Target, chromosome segregation protein ParM (possibly one domain of it): MNKKNRLSKNQKDALFILALLESKNKTNPVAVTKVRSMVESTRAGVLDPSNFRKGIHMLASRGLIEVGRYKDLSLAMKLTSLGRHDAAKIYRERTGEQLDIKNTEDEQITIFDNKEGLHHDI
Starting binder, a nanobody: QVQLVESGGGLVQAGDSLRLSCAASGRTFSTLDMGWFRQAPGKERERVASIDYTGIDIDYADSVKGRFTISRDNAKRTLYLQMNTLKPEDTAVYYCAAADDDSNQYWGQGTQVTVSS

Backbone model:
């Protein structure tokens, strides 16, 4: 079994948060620090920011999320179609609800685009 | 707190090269994502190049791809921008920027690059 296919606890929690946000019709890219903050709230604890960034980078290298920067150096991310399948499984396991993958379009907009409701000022 | 000081700007002719340096002090350099931004008169500031804290995730604006190279030297706490084949359109104030792992942003005062035809 290839260890690189396993998801860490931080990675699973990040995917869950992204799925939760999509279940509330928030499909735009989300700041990495916002997702980390939401994970910390779930655990009632503090995460190592550098370790969290590493986990996000690895999710992106596996094609489960897209990562981009706003007009500054802030990182943002969103699920890919592939990552949404993993996230939907985690979402179902934790909430008992189905994430409707067919109702959440995978928007192919560039995270780096200026304006128009992107999260470049969060 | 992080302080950033740019150097290496100046007046050059089209086709010339320049190397910008950005010295960082304060917080641990190895945890900073970094980048070069530029702002020409009457234009919005734009990202020119970025490099993450690992040195693996590097990105360039389309207008500079193949001509500019970003790099970092963690031992010297320095960020670089090698600018080759300069064009008048590259004329701008160039800013060094950094972000720590908590997304706090830090900016230098900028260095002027002027490319005459």
């Amino acid at each position: 079994m290839n260890k690189k296919n396993r998801l860490s606890k931080n990675q699973k929690d990040a995917l869950f948060i992204l799925a939760l946000l999509e279940s509330k019709n928030k499909t735009n890219p989300v700041a990495v620090t916002k997702v980390r903050s939401m994970v910390e709230s779930t655990r009632a604890g503090v995460l190592d920011p550098s370790n969290f960034r590493k986990g996000i980078h690895m999710l992106a290298s596996r094609g489960l999320i897209e990562v981009g920067r706003y007009k500054d150096l802030s990182l943002a991310m969103k699920l890919t179609s592939l990552g949404r399948h993993d996230a939907a499984k985690i979402y179902r396991e934790r909430t008992g609800e189905q994430l409707d993958i067919k109702n959440t379009e995978d928007e192919q907009i560039t995270i780096f685009d200026n304006k128009e409701g992107l999260h470049h000022d969060i | 707190q992080v302080q950033l000081v740019e150097s290496g700007g100046g007046l050059v002719q089209a086709g010339d090269s320049l190397r910008l340096s950005c010295a960082a002090s304060g917080r641990t350099f190895s945890t900073l994502d970094m980048g070069w931004f530029r702002q020409a008169p009457g234009k919005e500031r734009e990202r020119v190049a970025s490099i993450d804290y690992t040195g693996i995730d590097i990105d360039y604006a389309d207008s500079v791809k193949g001509r500019f190279t970003i790099s970092r030297d963690n031992a010297k706490r320095t960020l670089y921008l090698q600018m080759n084949t300069l064009k008048p359109e590259d004329t701008a104030v160039y800013y060094c920027a950094a972000a720590d792992d908590d997304s706090n942003q830090y900016w230098g005062q900028g260095t002027q690059v002027t490319v005459s035809s």

Residues are numbered sequentially along each chain as shown. Treat every structure and every binding effect below as a prediction from computed models; nothing here was measured.

The site on the target combines helix residues (T33, R36, P49, S50, R53, K54, H57), strand residues (R69, L75) and a loop running from Y70 to S74. It is rich in arginine, with a greasy spot at L73 and an acid at D72.

The starting nanobody meets it mainly through three loops. In CDR1, D33 forms salt bridges with target R53 and R69 and packs against R69, while the backbone of T31 hydrogen-bonds to R53. In CDR2, Y53 lies against R53. In CDR3, A99 touches L73, D101 packs on P49 and hydrogen-bonds to S50, D102 forms a salt bridge with R36, and Q105 packs on D72 and hydrogen-bonds to S74 and the backbone of L73. Framework F37 adds packing on D72 and L73.

Each design below edits the parent, meaning the best design so far. The starting nanobody is the first parent.

## Design 1: D33Q and I56W

What happens if CDR1 trades its acid for a neutral amide, while CDR2 gains a large aromatic at position 56?

The pair is predicted to be strongly deleterious, and the parent stays. The parent's D33 pairs with target R53 and R69; I56 has no steady contact. In the edited model the binder has no reliable placement. Losing the negative charge between two arginines is a likely reason, though W56 could share the blame.

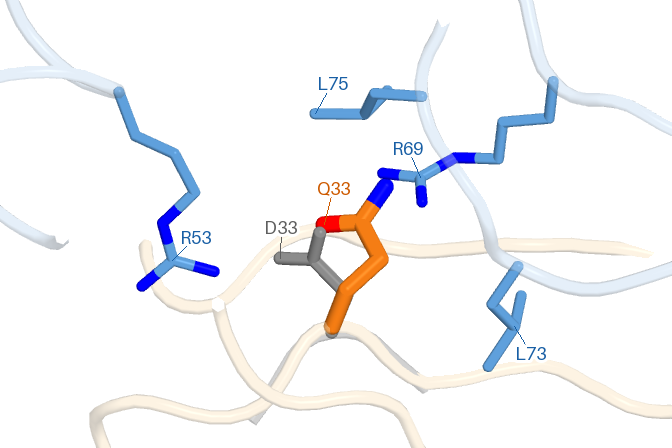
D33Q laid onto the parent's pose, with the old side chain in gray, the new one in orange and target residues R53, R69, L73 and L75 in blue. The close-ups each come from a single predicted structure, whose polar contacts are dashed; the text follows the consensus of the predictions, so the two can differ.

## Design 2: S50H and D52N

Can two CDR2 residues at the edge of the contact be swapped, S50 for histidine and D52 for asparagine?

The calculation strongly disfavors this design, so the parent is unchanged. Before the edits, S50 makes only slight contact with target R69 and L73, and D52 only grazes R69. Afterward the predicted complex is no longer well defined. D52N removes a negative charge near an arginine, which may matter, but such light contacts do not explain so large a drop.

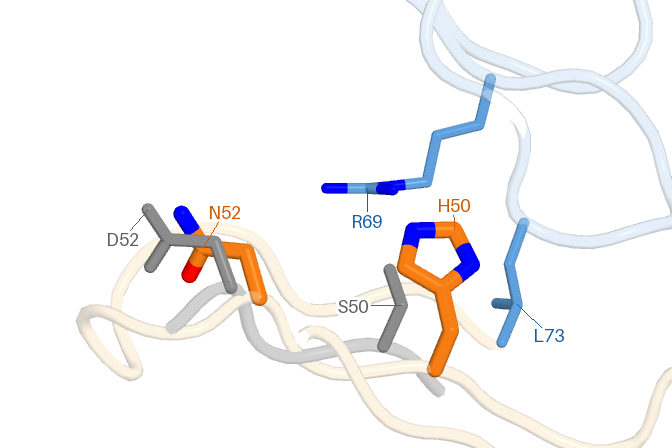
S50H and D52N beside target residues R69 and L73.

## Design 3: D33E and S103D

If the charge at position 33 is kept but its side chain lengthened, and CDR3 gains an acid at 103, does binding hold?

Binding is predicted to be greatly impaired; the parent remains. D33 holds R53 and R69, while S103 lightly touches target T33 and S74. No dependable pose replaces that arrangement. Glutamate carries the same charge as aspartate, so charge alone may not satisfy position 33: length may count too. The added acid at 103 is an equally open suspect.

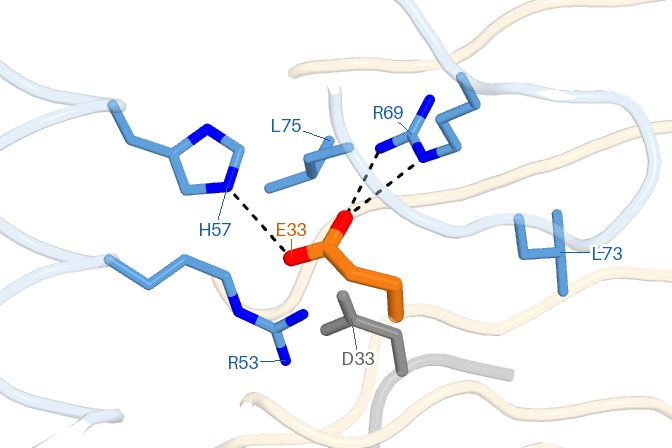
D33E near target residues R53, H57, R69, L73 and L75.

## Design 4: T31Q and Q105R

What follows from giving CDR1 a longer polar residue at 31 and CDR3 a positive charge at 105?

This design is predicted to be strongly deleterious and is not carried forward. T31 bonds to target R53 through its backbone, so a new side chain need not break that link directly. Q105 is more exposed to change: its side chain bonds to S74 and the backbone of L73 and packs on D72. The model finds no trustworthy arrangement for either replacement. Arginine's greater size may disturb Q105's place, but the edits are not separated.

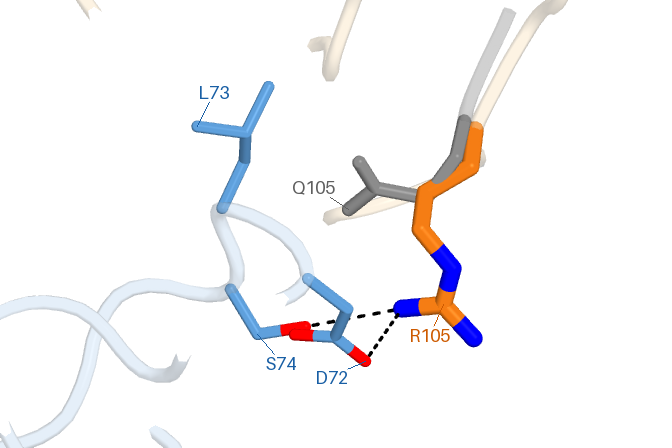
Q105R near target residues D72, L73 and S74.

## Design 5: A98W and Q105S

Could CDR3 accept a bulky tryptophan at 98 together with a short serine at 105?

The calculation disfavors it by a wide margin, leaving the parent in place. A98 makes only marginal contact with target L73, whereas Q105 bonds to S74 and the backbone of L73. The edited binder loses its well-defined position. Serine is probably too short to replace glutamine's reach, and tryptophan is far larger than alanine; either could be responsible.

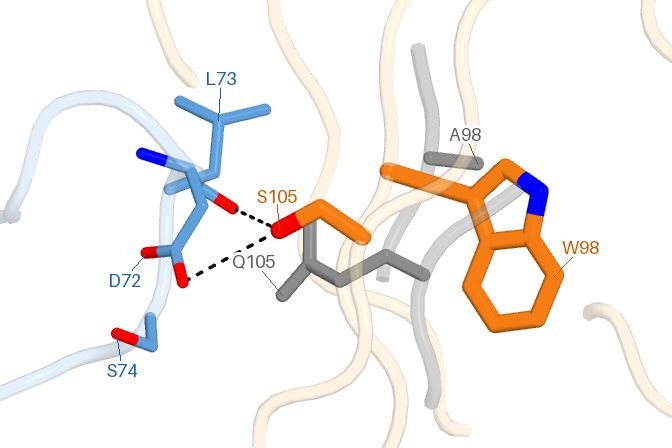
A98W and Q105S near target residues D72, L73 and S74.

## Design 6: D57N and A98V

Are milder edits tolerated, with D57 in CDR2 losing its charge and A98 in CDR3 growing slightly?

Even these are predicted to impair binding severely, and the parent stands. D57 has no steady contact with the target, and A98 merely brushes L73. The edited complex cannot be modelled with confidence. The contacts do not explain the result, and neither edit can be singled out.

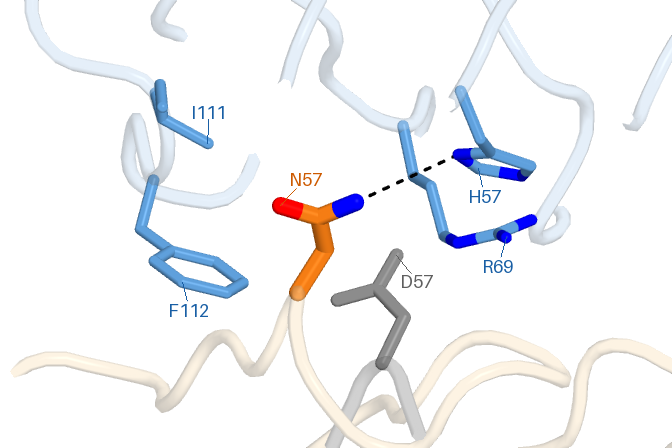
D57N near target residues H57, R69, I111 and F112.

## Design 7: D33Y and D52E

Can an aromatic at 33 replace the acid if D52, in CDR2, becomes a longer acid?

The answer is a large predicted loss, with no change of parent. D33's salt bridges to R53 and R69 have no neutral equivalent in tyrosine, while D52 touched R69 only faintly and keeps its charge as glutamate. The binding pose becomes uncertain. The missing charge at 33 is the likelier cause, though this design does not prove it.

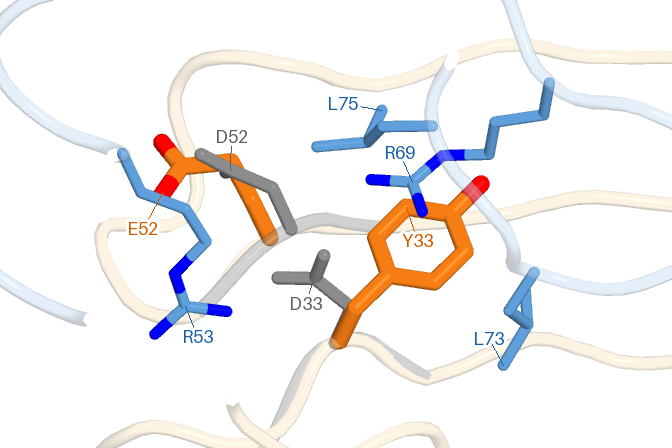
D33Y and D52E laid onto the parent's pose, with target residues R53, R69, L73 and L75.

## Design 8: D33L and D52E

With D52E kept as the partner, how does a greasy leucine fare at 33?

It fares no better: the design is predicted to be strongly deleterious, and the parent is retained. Leucine cannot form the salt bridges that D33 makes with R53 and R69, and the model again fails to place the binder firmly. An uncharged side chain between two arginines is a plausible weakness, but D52E is present here too.

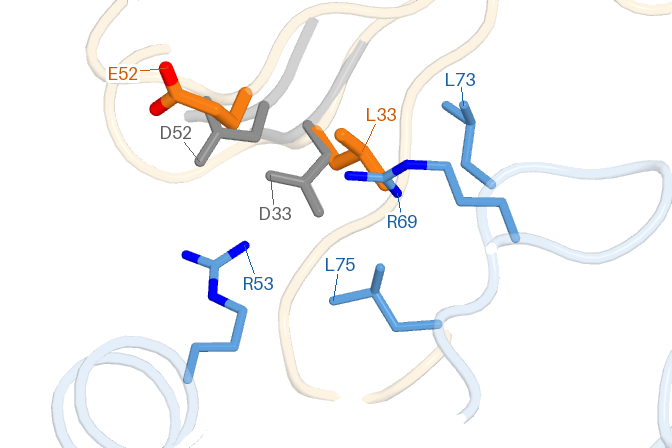
D33L and D52E laid onto the parent's pose, with target residues R53, R69, L73 and L75.

## Design 9: Y53W and I56S

Does a larger aromatic serve at CDR2 position 53, with I56 nearby cut down to serine?

Binding is predicted to be heavily impaired, so the parent holds. Y53 packs on target R53; I56 has no steady contact. No convincing pose emerges with W53. Because tryptophan is also aromatic, aromaticity alone may not be enough here, and its extra size may be a problem.

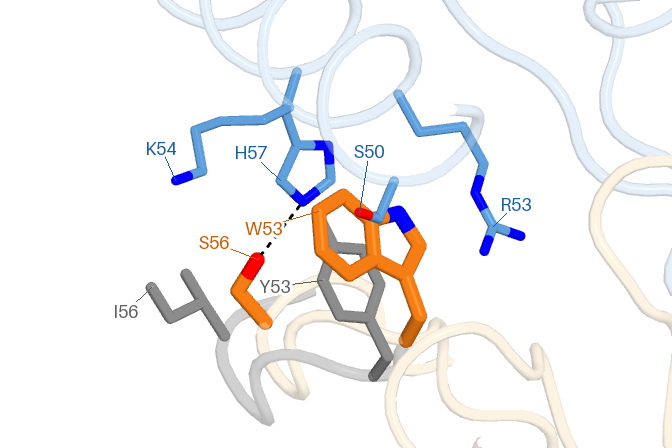
Y53W and I56S near target residues S50, R53, K54 and H57.

## Design 10: D52Y and Y53S

What if the aromatic effectively moves one place along CDR2, from 53 to 52?

The calculation strongly disfavors the move, and the parent is kept. Y53 loses the ring that lay against target R53, and D52 loses a negative charge that sat near R69. The predicted interface does not hold together. Serine is probably too small to cover R53 as tyrosine does, though D52Y may contribute.

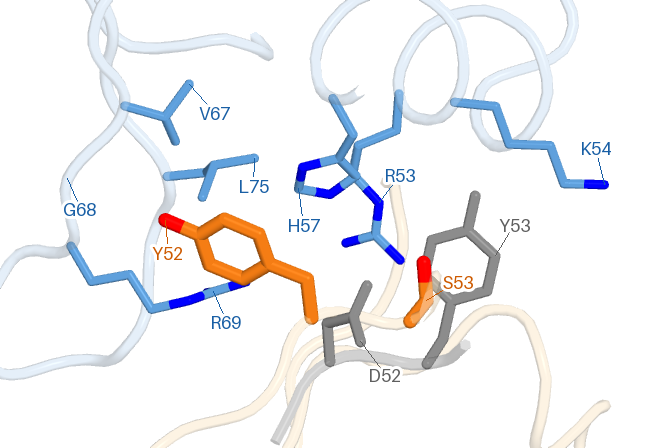
D52Y and Y53S near target residues R53, K54, H57, V67, G68, R69 and L75.

## Design 11: D33Q and D101Q

Can two acids, one in CDR1 and one in CDR3, both become glutamine?

This is predicted to be strongly deleterious; the parent does not change. D33 pairs with R53 and R69, while D101 packs on P49 and hydrogen-bonds to S50. With both replaced, the model offers no secure placement. Removing two negative charges from an arginine-rich site is a reasonable explanation, but their shares cannot be divided.

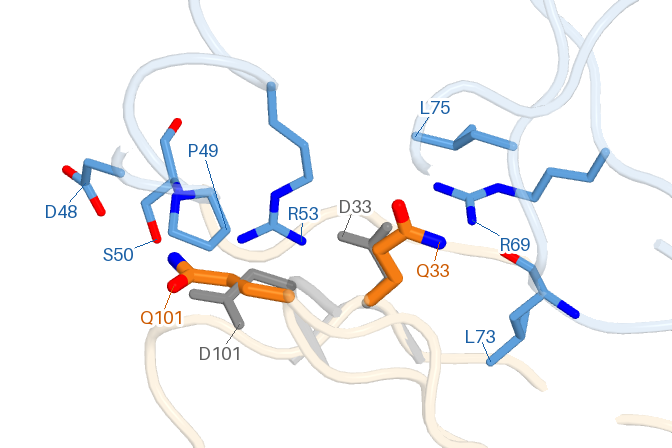
D33Q and D101Q laid onto the parent's pose, with target residues D48, P49, S50, R53, R69, L73 and L75.

## Design 12: D102E and S103G

What do a longer acid at 102 and a bare glycine at 103 do to CDR3?

Together they are predicted to improve binding, and this design becomes the parent. The contacts make that surprising: D102's salt bridge with R36 disappears, and E102 packs on P49 instead. G103 keeps a light touch on T33 but not on S74. The listed contacts do not account for the gain, and the two edits are not tested apart.

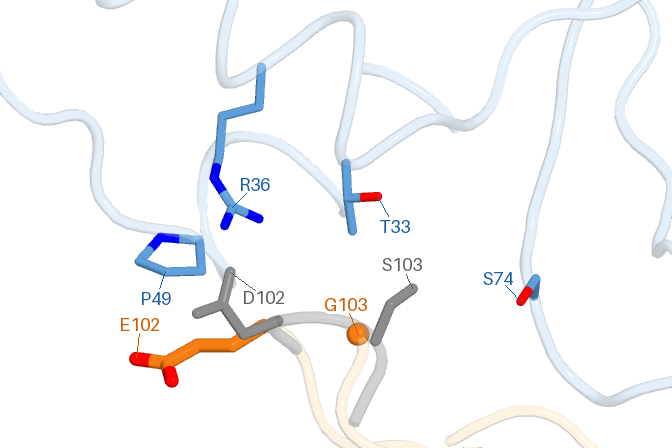
D102E and S103G near target residues T33, R36, P49 and S74.

## Design 13: S50R and A99L

Now CDR2 gains a long positive side chain at 50 and CDR3 a larger greasy one at 99. Is the new parent helped or hurt?

The design is predicted to be beneficial and becomes the parent. The pose shifts. R50 packs on R69 and L73 and its side chain hydrogen-bonds to the backbone of Y70 and D72, although it sits close to the like charge of R69. L99 still packs on L73, and E102 gains a backbone hydrogen bond to R36. Leucine's larger greasy surface suits L73, but the credit remains shared.

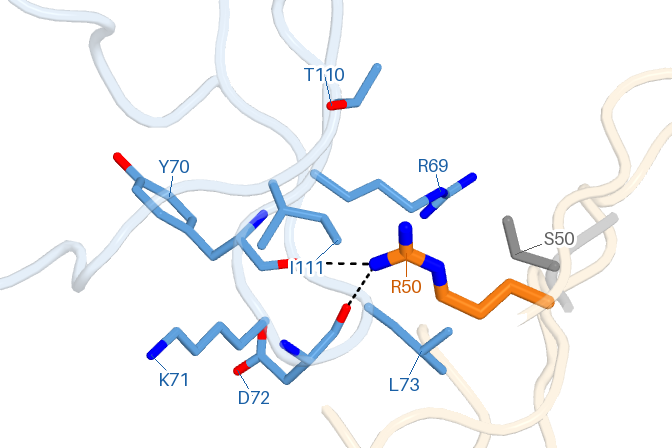
S50R near target residues R69, Y70, K71, D72, L73, T110 and I111.

## Design 14: Y53Q and L99M

Can Y53 become a polar amide while L99 becomes methionine, another greasy residue?

Predicted binding falls sharply, and the parent survives. Y53 packs on R53 and L99 on L73; neither replacement appears in a dependable pose. Glutamine lacks tyrosine's aromatic ring, a likely cost, whereas methionine stays nonpolar. Even so, the pair leaves L99M unjudged.

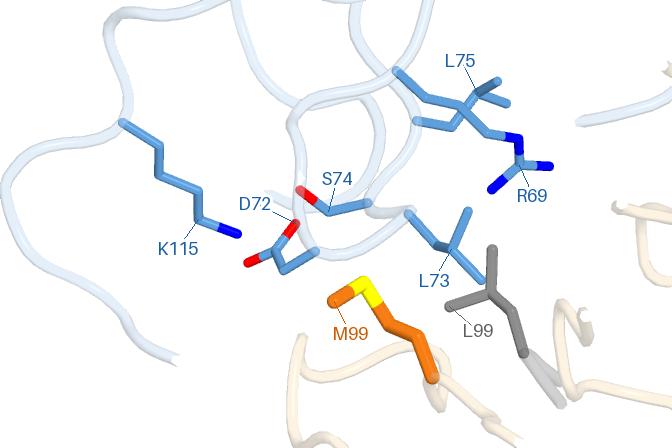
L99M near target residues R69, D72, L73, S74, L75 and K115.

## Design 15: R50S and Q105N

What if R50 returns to serine and Q105 is shortened by one step to asparagine?

The calculation calls this about neutral, so the parent is not replaced. S50 gives up R50's backbone hydrogen bonds and keeps only slight contact with R69 and L73. N105 still hydrogen-bonds to D72 and S74 and packs on D72, but loses its contacts with L73. Asparagine's similar polarity may explain what it retains. Relief from the like charge near R69 may offset some losses.

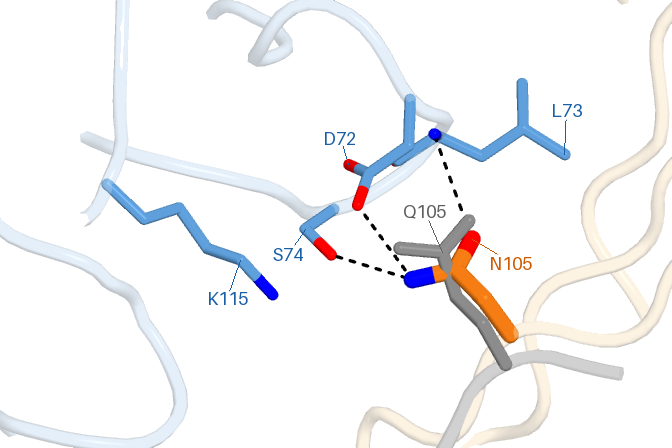
Q105N near target residues D72, L73, S74 and K115.

## Design 16: R50S and I56S

Suppose R50 again becomes serine, this time with I56 changed to serine as well. Where does that lead?

It is predicted to improve binding and becomes the parent. S50 makes only light contact, and position 56 has no steady contact before or after. Framework R47, however, now uses its side chain to hydrogen-bond to the backbone of Y70 and D72, the same partners R50 had. That substitution may offset the loss of R50, but the contacts do not show what I56S adds.

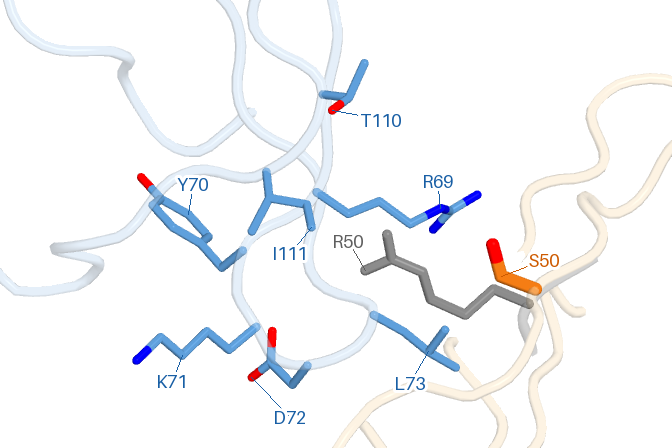
R50S near target residues R69, Y70, K71, D72, L73, T110 and I111.

## Design 17: D100Y and E102D

Within CDR3, does an aromatic at 100 combine well with a return to the shorter acid at 102?

The effect is predicted to be roughly neutral, and the parent stays. Y100 touches R53 as faintly as D100 did. D102 keeps the backbone hydrogen bond to R36 and the packing on P49. Elsewhere, R47 gains a bond to the backbone of K71, while L99 loses its packing on S74 and D101 its backbone bond to R36. These modest gains and losses may roughly cancel.

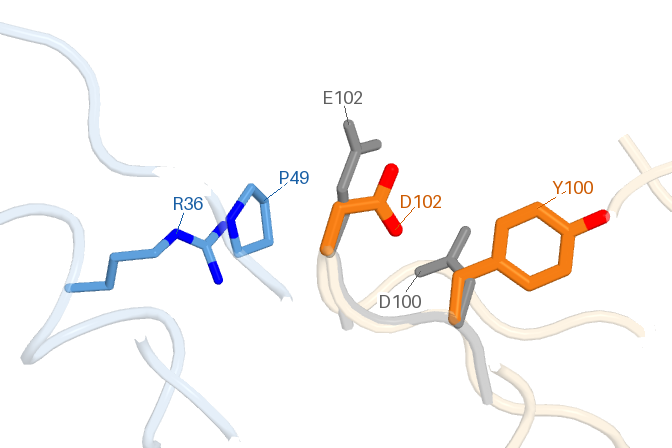
D100Y and E102D near target residues R36 and P49.

## Design 18: Y53Q and L99R

What does a positive charge at 99 do, paired with glutamine at 53?

The pair is predicted to be strongly deleterious, and the parent remains. L99 packs on L73 and S74, and Y53 on R53; the edited model preserves no reliable interface. A charged arginine is a poor match for greasy L73, while Y53Q again removes an aromatic ring. Both are plausible causes.

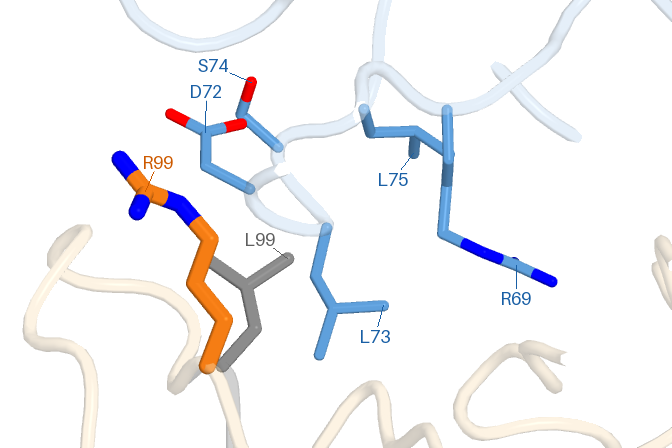
L99R near target residues R69, D72, L73, S74 and L75.

## Design 19: Y53R and Q105N

Finally, can arginine replace Y53 when Q105 becomes asparagine?

The calculation strongly disfavors it, and the parent is unchanged. Y53 packs on target R53, so Y53R sets a positive charge against a positive residue, a likely source of repulsion. Q105N was close to neutral in design 15, in a slightly different parent, which shifts suspicion toward position 53. No firm pose remains to settle it.

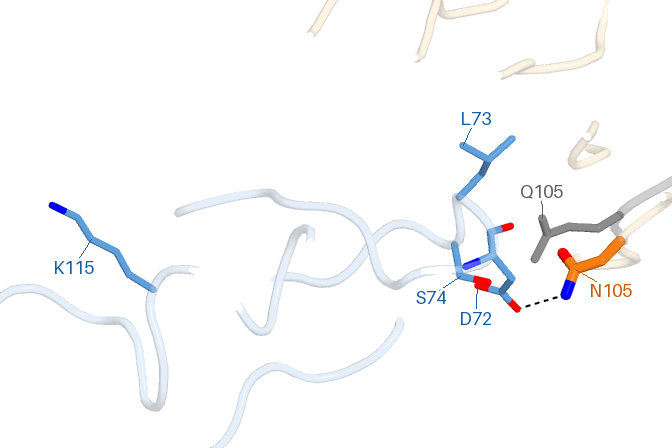
Q105N near target residues D72, L73, S74 and K115.

## What this target wants

The best design overall is design 16, predicted to be far better than the starting nanobody. It differs from the start by I56S, A99L, D102E and S103G.

Final binder: QVQLVESGGGLVQAGDSLRLSCAASGRTFSTLDMGWFRQAPGKERERVASIDYTGSDIDYADSVKGRFTISRDNAKRTLYLQMNTLKPEDTAVYYCAALDDEGNQYWGQGTQVTVSS

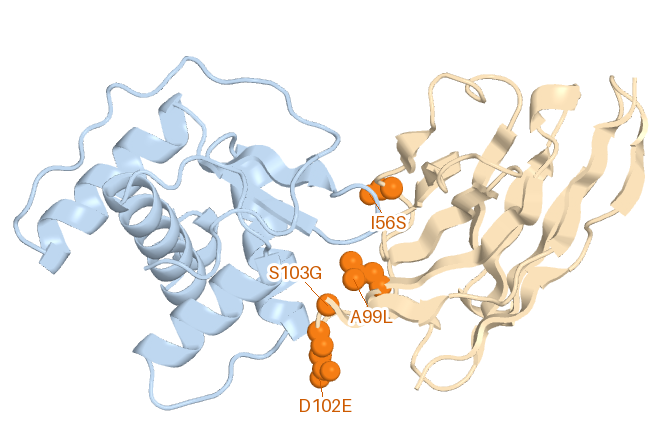
The whole final complex, with the target in pale blue, the binder in pale orange and the side chains that differ from the start as orange spheres.

The predictions favor an acid at 33, where D33 meets R53 and R69. Glutamine, glutamate, tyrosine and leucine all appear only in designs with large losses, though always with a partner edit. They also favor tyrosine at 53, against R53: tryptophan, serine, glutamine and arginine all coincide with large losses, again in pairs.

In CDR3, position 99 suits a greasy side chain facing L73. Leucine is part of an improvement, arginine part of a large loss, and methionine is unresolved. D101 packs on P49 and bonds to S50; its one replacement, glutamine, came with D33Q. At 102, either acid is workable. At 105, glutamine is the safest choice; asparagine is tolerated once, while arginine and serine occur only in failing pairs.

Position 50 can stay small, leaving framework R47 to reach the loop backbone at Y70 and D72. Avoid giving up the acid at 33 or the tyrosine at 53, placing charge against L73, and enlarging A98, though the evidence on A98 is thinner. Light contact does not guarantee freedom to edit: changes at D52 and D57 also appear only in designs that fare badly.